Minibinder variants against a putative bacterial nucleotidyltransferase

Target, a putative nucleotidyltransferase from bacteria: MRTLAEIQQILRNYQPELKSKYGIERLALFGSYARQEQTDESDIDILVELGQQPLGMRYLEFAAELETILQHKVDLVSRRAIKPQYFQAIEQDLTYV

Starting binder: MSREELFRLILEEFSRALREAGSPHLPRIRAAMQEAIDRRNALPAPRIFRRVRRIPGITEEEKEIARLFFRRLGVVLEMPQ

Modelled complex:
């Protein structure tokens, strides 16, 4: 079971490549990993901030690549797909990479 | 194809996959998939999926089918309206 800091460092190491390949702007961790309440069975909750362009079907490739990088199951959520008023509910749990 | 049509298509695609897998949990998993669609919001999806993963007796095949549904839902929710 990896810690929040370990996941952040791994993602930080890959971020230039991910930005180049997928056009992402920022990644954040949320959920049990960000609260440091994770178990071995917890999926890693990741929020992605994209530029103006949606990923379309590349969203699937990106999610799969994150799972390969982290060697763990990932729940991927795009900030564009969160209604703005609900984003405030998770801000305190976000840890940006 | 409209976003609304895509929601219906992925619901039917993954419901069929569960039926073909012989899932005894099909009504319950389908209800969770519909709930996730109805929210029109990506934020609750990980929690809804977690509830599916915790169904007593759920198999790894059923979990994987549900996981793929939630991944496809992410694609549709990211689309402009």
């Amino acid at each position: 079971m990896r810690t929040l800091a370990e996941i952040q460092q791994i993602l930080r190491n890959y971020q230039p490549e991910l930005k180049s390949k997928y056009g992402i702007e920022r990644l954040a961790l949320f959920g049990s990993y960000a609260r440091q309440e994770q178990t071995d069975e917890s999926d890693i909750d990741i929020l992605v901030e994209l530029g103006q362009q949606p990923l379309g079907m590349r969203y699937l490739e990106f999610a799969a690549e994150l799972e390969t990088i982290l060697q763990h199951k990932v729940d991927l959520v795009s900030r564009r797909a969160i209604k703005p008023q609900y984003f405030q509910a998770i801000e305190q749990d976000l840890t940006y990479v | 194809m409209s976003r609304e049509e895509l929601f219906r298509l992925i619901l039917e695609e993954f419901s069929r996959a569960l039926r073909e897998a012989g899932s005894p949990h099909l009504p319950r998993i389908r209800a969770a998939m519909q709930e996730a669609i109805d929210r029109r919001n990506a934020l609750p999806a990980p929690r809804i999926f977690r509830r599916v993963r915790r169904i007593p007796g759920i198999t790894e095949e059923e979990k994987e089918i549900a996981r793929l549904f939630f991944r496809r839902l992410g694609v549709v929710l990211e689309m402009p309206q």

The structures and binding effects described here come from computational predictions, not from measurements.

1. E78→W gave a large predicted loss against the starting design, the first parent. In helix 4, the binder's E78 had rested against target L50, P54 and S78, hydrogen-bonded to the backbone of L55 and formed a salt bridge with R80. The mutant could not be placed reliably on the target. Tryptophan may have been too bulky for this site, besides lacking glutamate's charge.

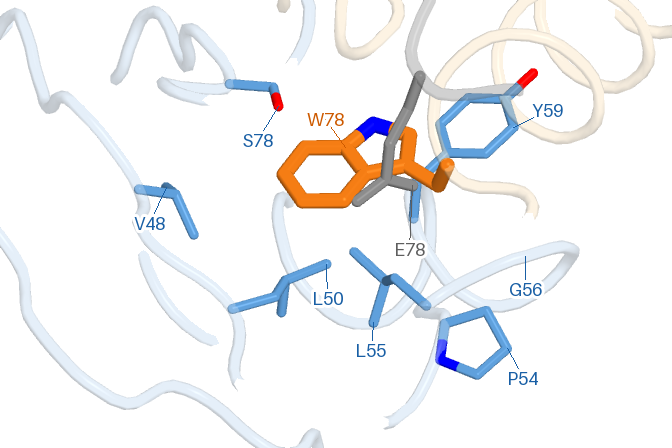
E78→W near target L50, P54, L55 and S78, with the old side chain in gray, the new one in orange and target residues in blue. Here and below, any dashes link polar atoms that lie close in one sampled model; some don't hold up in repeat predictions, and the text doesn't count them.

2. F49→L ranked far lower than the parent. The binder's F49, in helix 3, had only grazed target D43 and D75, yet with leucine no dependable binding mode emerged. Such slight contacts do not explain a loss of this size.

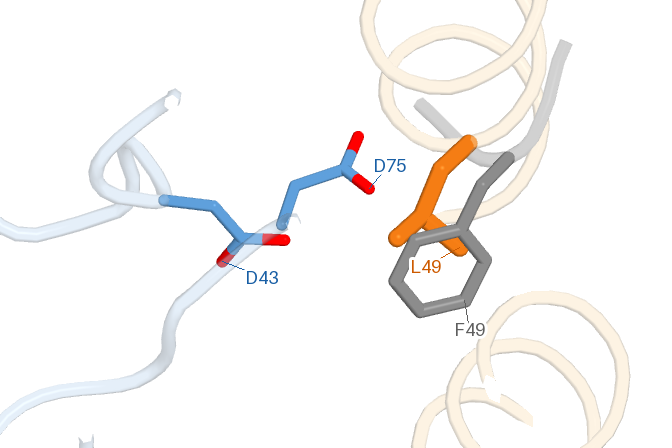
F49→L beside target D43 and D75.

3. R53→K produced a predicted gain, and this mutant became the parent. Both arginine and lysine formed a salt bridge from binder helix 3 to target D43, while elsewhere the binder's E78 lost its packing against target L50. The shorter lysine may have presented its positive charge more comfortably, although the contacts gave no clear reason for the gain.

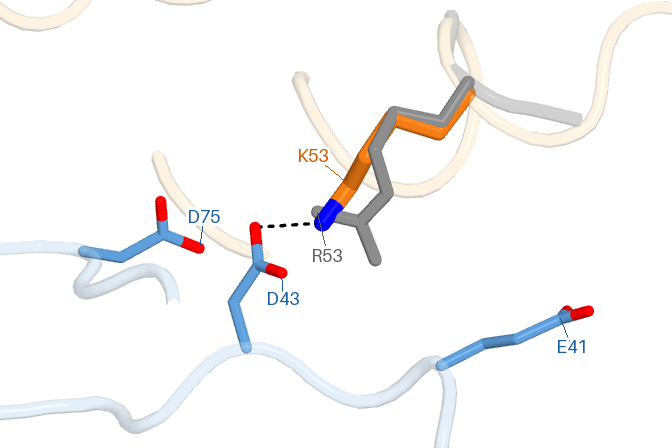
R53→K with target E41, D43 and D75.

4. E78→F was expected to hurt badly and was not kept. In the parent, E78 had lain against target P54, S78 and R80, with hydrogen bonds to S78 and the L55 backbone and a salt bridge to R80. Phenylalanine's side chain can make none of those polar links, and the mutant's placement was uncertain. Together with the tryptophan result, this suggested a poor fit for rigid aromatic rings.

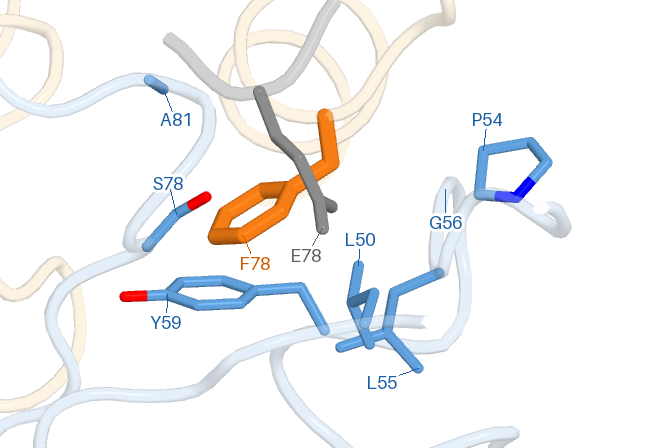
E78→F among target P54, L55, Y59 and S78.

5. N41→D + E78→M ranked higher, and both changes were carried forward. In the binder's loop before helix 3, D41 kept asparagine's hydrogen bond to the target's K83 backbone and its contact with Y86, but packed against I82 in place of K83. The binder's M78 gave up glutamate's polar links, stayed against target S78 and R80, and exchanged P54 for Y59. Binder R40 also gained a backbone hydrogen bond with target K83, and binder F49 and K53 settled against target D75 and D43, respectively. Flexible methionine may have fitted where rings could not, and aspartate's charge may have suited the nearby K83, but neither change was tested alone.

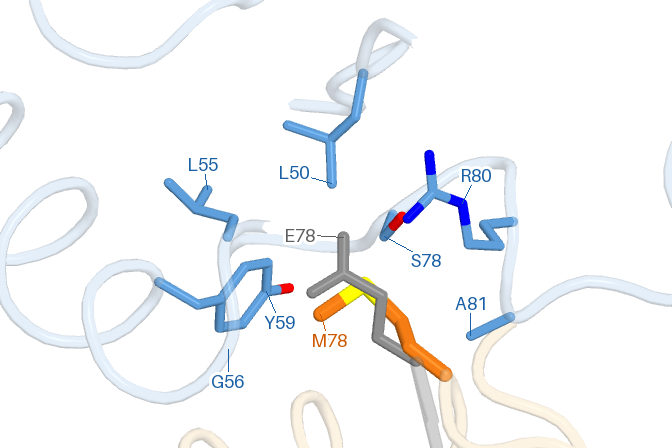
E78→M among target L55, Y59, S78 and R80.

6. For F49→R, the predicted effect was strongly negative. Arginine replaced the ring's packing against target D75 with salt bridges to D43 and D75, and binder R67 gained a bridge to target E67. However, binder K53 lost its bridge to target D75 and its packing against D43, and binder P46 came away from target F30. The arginine may have competed with K53 for the same acidic partners, so that its new salt bridges came at the expense of existing contacts.

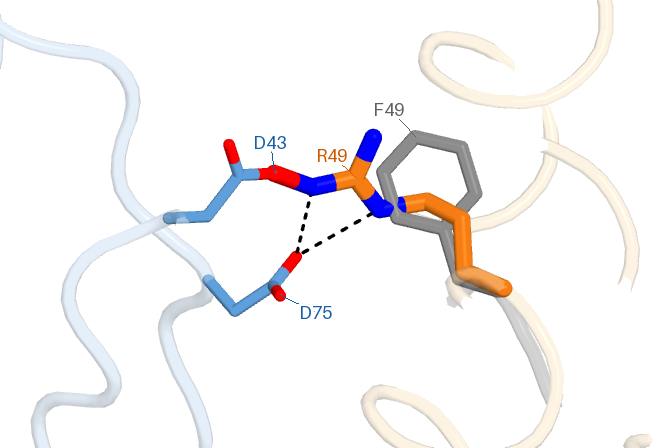
F49→R next to target D43 and D75.

7. K53→Y brought a large predicted loss. The parent's K53 had lain against target D43 and paired with the charges of both D43 and D75, whereas the mutant had no convincing docked arrangement. A neutral ring cannot form these salt bridges, which suggested that this acidic patch called for a positive side chain at position 53.

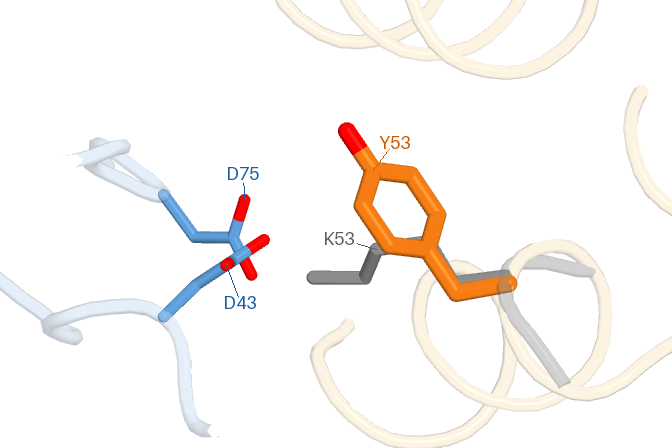
K53→Y laid onto the parent's pose, with target D43 and D75.

8. L43→D ranked far below the parent. Near the start of binder helix 3, L43 had nestled against target I82, Y86 and I90. With aspartate, the complex could not be modelled with confidence. Burying a charge against these largely nonpolar side chains would probably cost it its surrounding water without offering a partner in return.

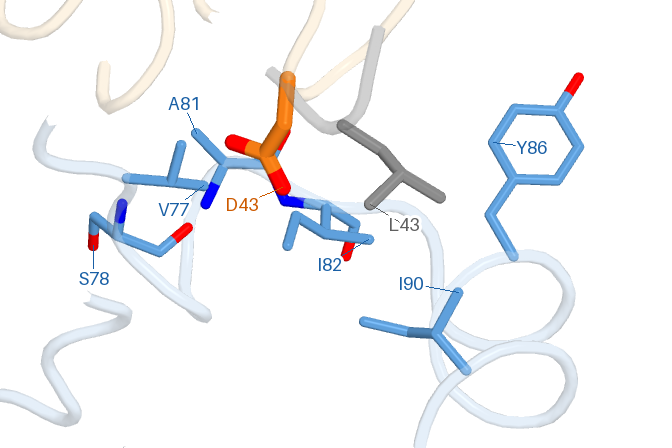
L43→D overlaid on the parent's pose, facing target I82, Y86 and I90.

9. A large predicted loss followed A42→T. The binder's A42 had sat against target V77 and A81, close enough for a hydrogen bond between its own backbone and that of A81. The mutant lacked a well-defined position on the target. Threonine branches right beside the backbone and may have prevented this close approach of the two chains.

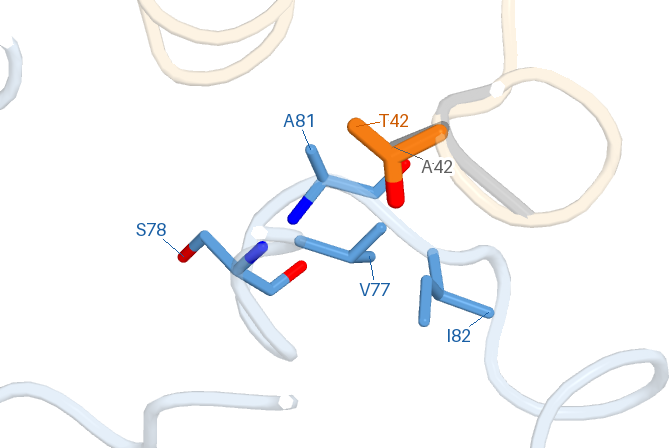
A42→T laid onto the parent's pose, near target V77, S78 and A81.

10. F7→K was expected to hurt severely. F7, in binder helix 1, had made no lasting contact with the target, so interface contacts did not explain why the mutant could not be docked reliably. One possibility is that the ring supported the binder's own fold in a way that a charged lysine could not.

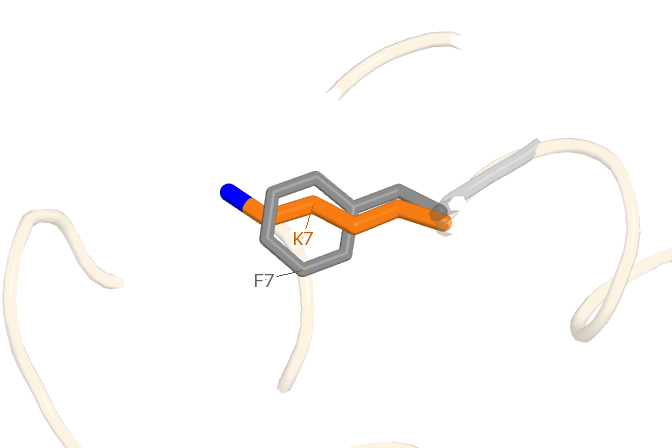
F7→K overlaid on the parent's pose, with no target residue near enough to be drawn.

11. L77→Y ranked much lower. Leucine and tyrosine alike only brushed target A81 from binder helix 4. Elsewhere, binder D41 gained contact with target K83, but binder P46, F49 and K53 lost their packing against target F30, D75 and D43, respectively. The larger side chain may have acted indirectly, by shifting how helix 3 met the target.

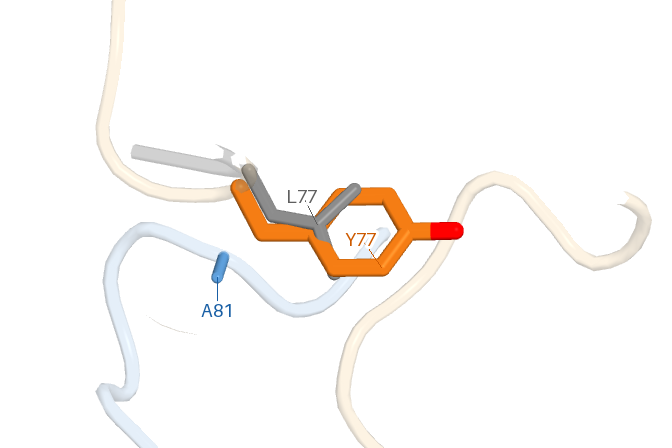
L77→Y beside target A81.

12. The predicted effect of A42→G + R71→Y was strongly negative. In the parent, A42 had fitted against target V77 and A81, while R71 in helix 4 had touched target A63, formed a salt bridge with E67 and hydrogen-bonded to the V74 backbone. No trustworthy pose was found for the mutant. Glycine removed a packing methyl group and may have loosened the helix, and tyrosine removed a charge, so either change or both could have been responsible.

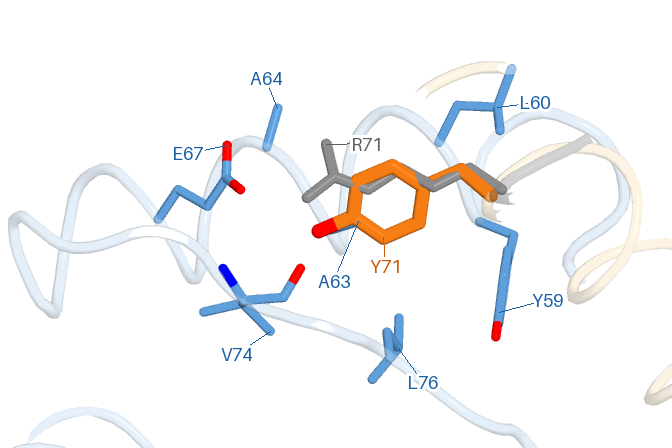
R71→Y laid onto the parent's pose, among target A63, E67 and V74.

13. R39→L + D41→G led to a large predicted loss. R39, in binder helix 2, had made only glancing contact with target K83, whereas binder D41 had packed against target I82 and Y86 and hydrogen-bonded to the K83 backbone. The mutant's binding mode was unresolved. Glycine may have stripped the loop of an anchor and made it too mobile, but its effect could not be separated from that of the leucine.

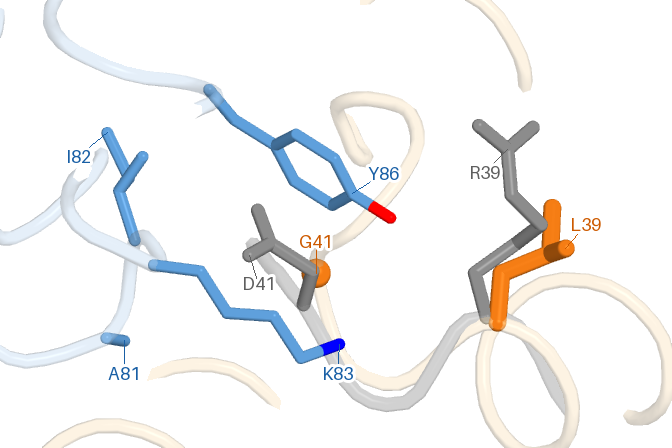
R39→L + D41→G overlaid on the parent's pose, with target I82, K83 and Y86.

14. L43→I ranked far lower than the parent. Isoleucine retained the contacts with target I82, Y86 and I90 and added F30, while binder D41 and P44 gained packing against target K83 and Y86, respectively. Against that, binder R40 lost its backbone hydrogen bond with target K83, and binder P46 and F49 parted from target F30 and D75. These exchanges did not clearly explain so large a loss, but they suggested that leucine's shape mattered as well as its hydrophobicity.

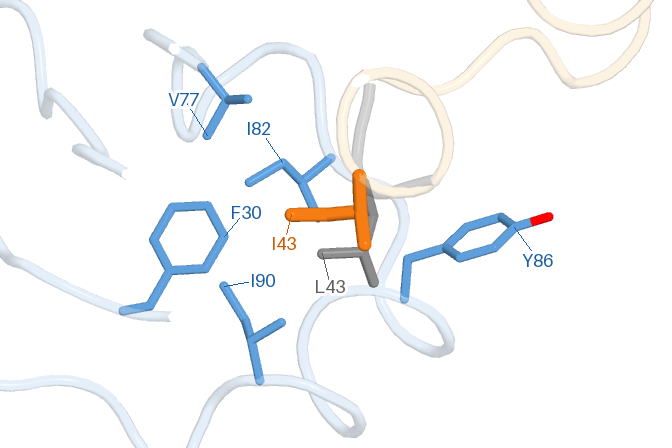
L43→I among target F30, I82, Y86 and I90.

15. P46→N was expected to help and was carried into the new parent. In binder helix 3, proline had packed against target F30, D75 and V77. Asparagine kept only F30 of these and added a hydrogen bond to target D45. Binder R39 gained a hydrogen bond to target Y86, and binder D41 and L43 gained packing against target K83 and F30. In exchange, binder R40 lost its backbone hydrogen bond with target K83, binder R50 its salt bridge with target D45, and binder K53 its packing against target D43. An amide that can donate a hydrogen bond may have suited this acidic edge better than proline did.

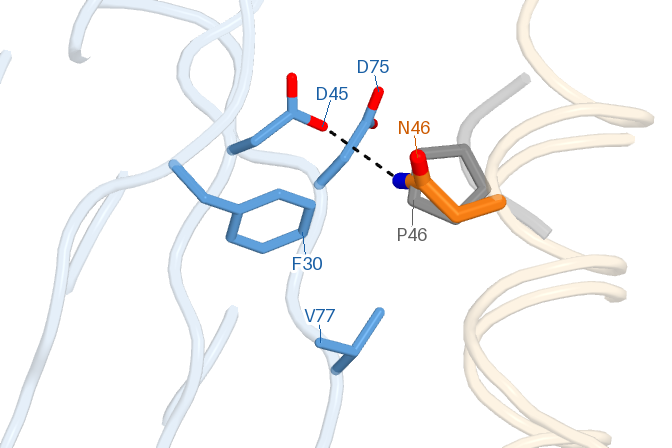
P46→N with target F30, D45, D75 and V77.

16. R72→V left the ranking about the same, and the parent was retained. Arginine in binder helix 4 had lain against target M57 and L60, while valine reached only L60. The position seemed to supply mainly nonpolar contact, with little need for arginine's charge or length.

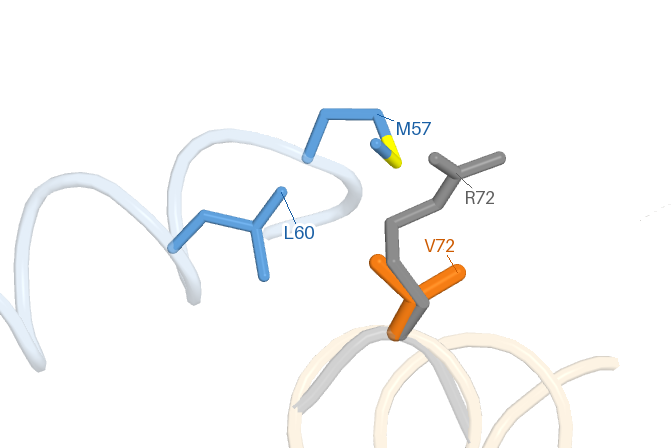
R72→V beside target M57 and L60.

17. R39→F resulted in a large predicted loss. The parent's R39 had hydrogen-bonded to target Y86, a bond that phenylalanine's side chain cannot replace, and the mutant could not be positioned with any certainty. A polar or charged residue may be preferred here. That would also fit the earlier leucine mutant, although it carried a second change and its parent lacked this bond.

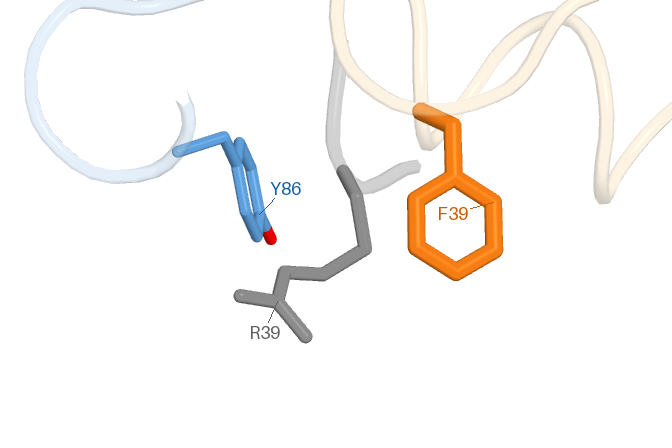
R39→F next to target Y86.

The best design overall carried N41→D + P46→N + R53→K + E78→M. It ranked far higher than the starting design, and its interface was predicted with confidence.

Final binder: MSREELFRLILEEFSRALREAGSPHLPRIRAAMQEAIDRRDALPANRIFRRVKRIPGITEEEKEIARLFFRRLGVVLMMPQ

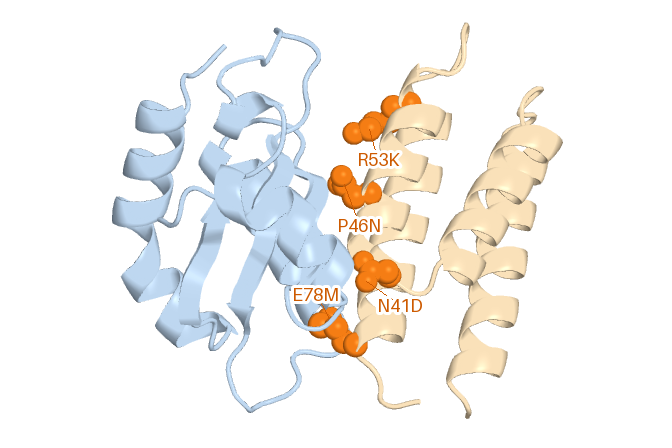
The whole final complex, with the target in pale blue, the binder in pale orange and the side chains that differ from the start as orange spheres.

Taken together, the predictions favored a binder that met this target with helices 3 and 4 and the stretch leading into helix 3. Leucine was preferred at binder position 43, against the hydrophobic surface of target F30, I82, Y86 and I90. Beside it, a small alanine at 42 appeared to allow backbone pairing with target A81. Binder R39 and D41 supplied hydrogen bonds to target Y86 and the K83 backbone, and binder P44 added packing against that tyrosine.

At the target's acidic patch of D43, D45 and D75, the predictions favored a hydrogen-bonding asparagine at binder position 46, phenylalanine at 49 and lysine at 53. Helix 4 added salt bridges from binder R67 to target D43 and D75, from binder E64 to target K73 and from binder R71 to target E67, though none of these positions was tested alone. Binder R72 and V75 covered the nonpolar surface around target L60, with valine serving about equally well at 72. A flexible methionine at 78 lay against target Y59, S78 and R80, but its predicted gain was seen only together with N41→D.

The predictions disfavored aromatic rings at binder positions 39, 53, 77 and 78, threonine at 42, aspartate or isoleucine at 43, leucine or arginine at 49, and lysine at 7. Both double mutants that put glycine at 41 or 42 also ranked far lower. Extra salt bridges did not guarantee a predicted gain, and having little contact with the target did not make a binder residue safe to change.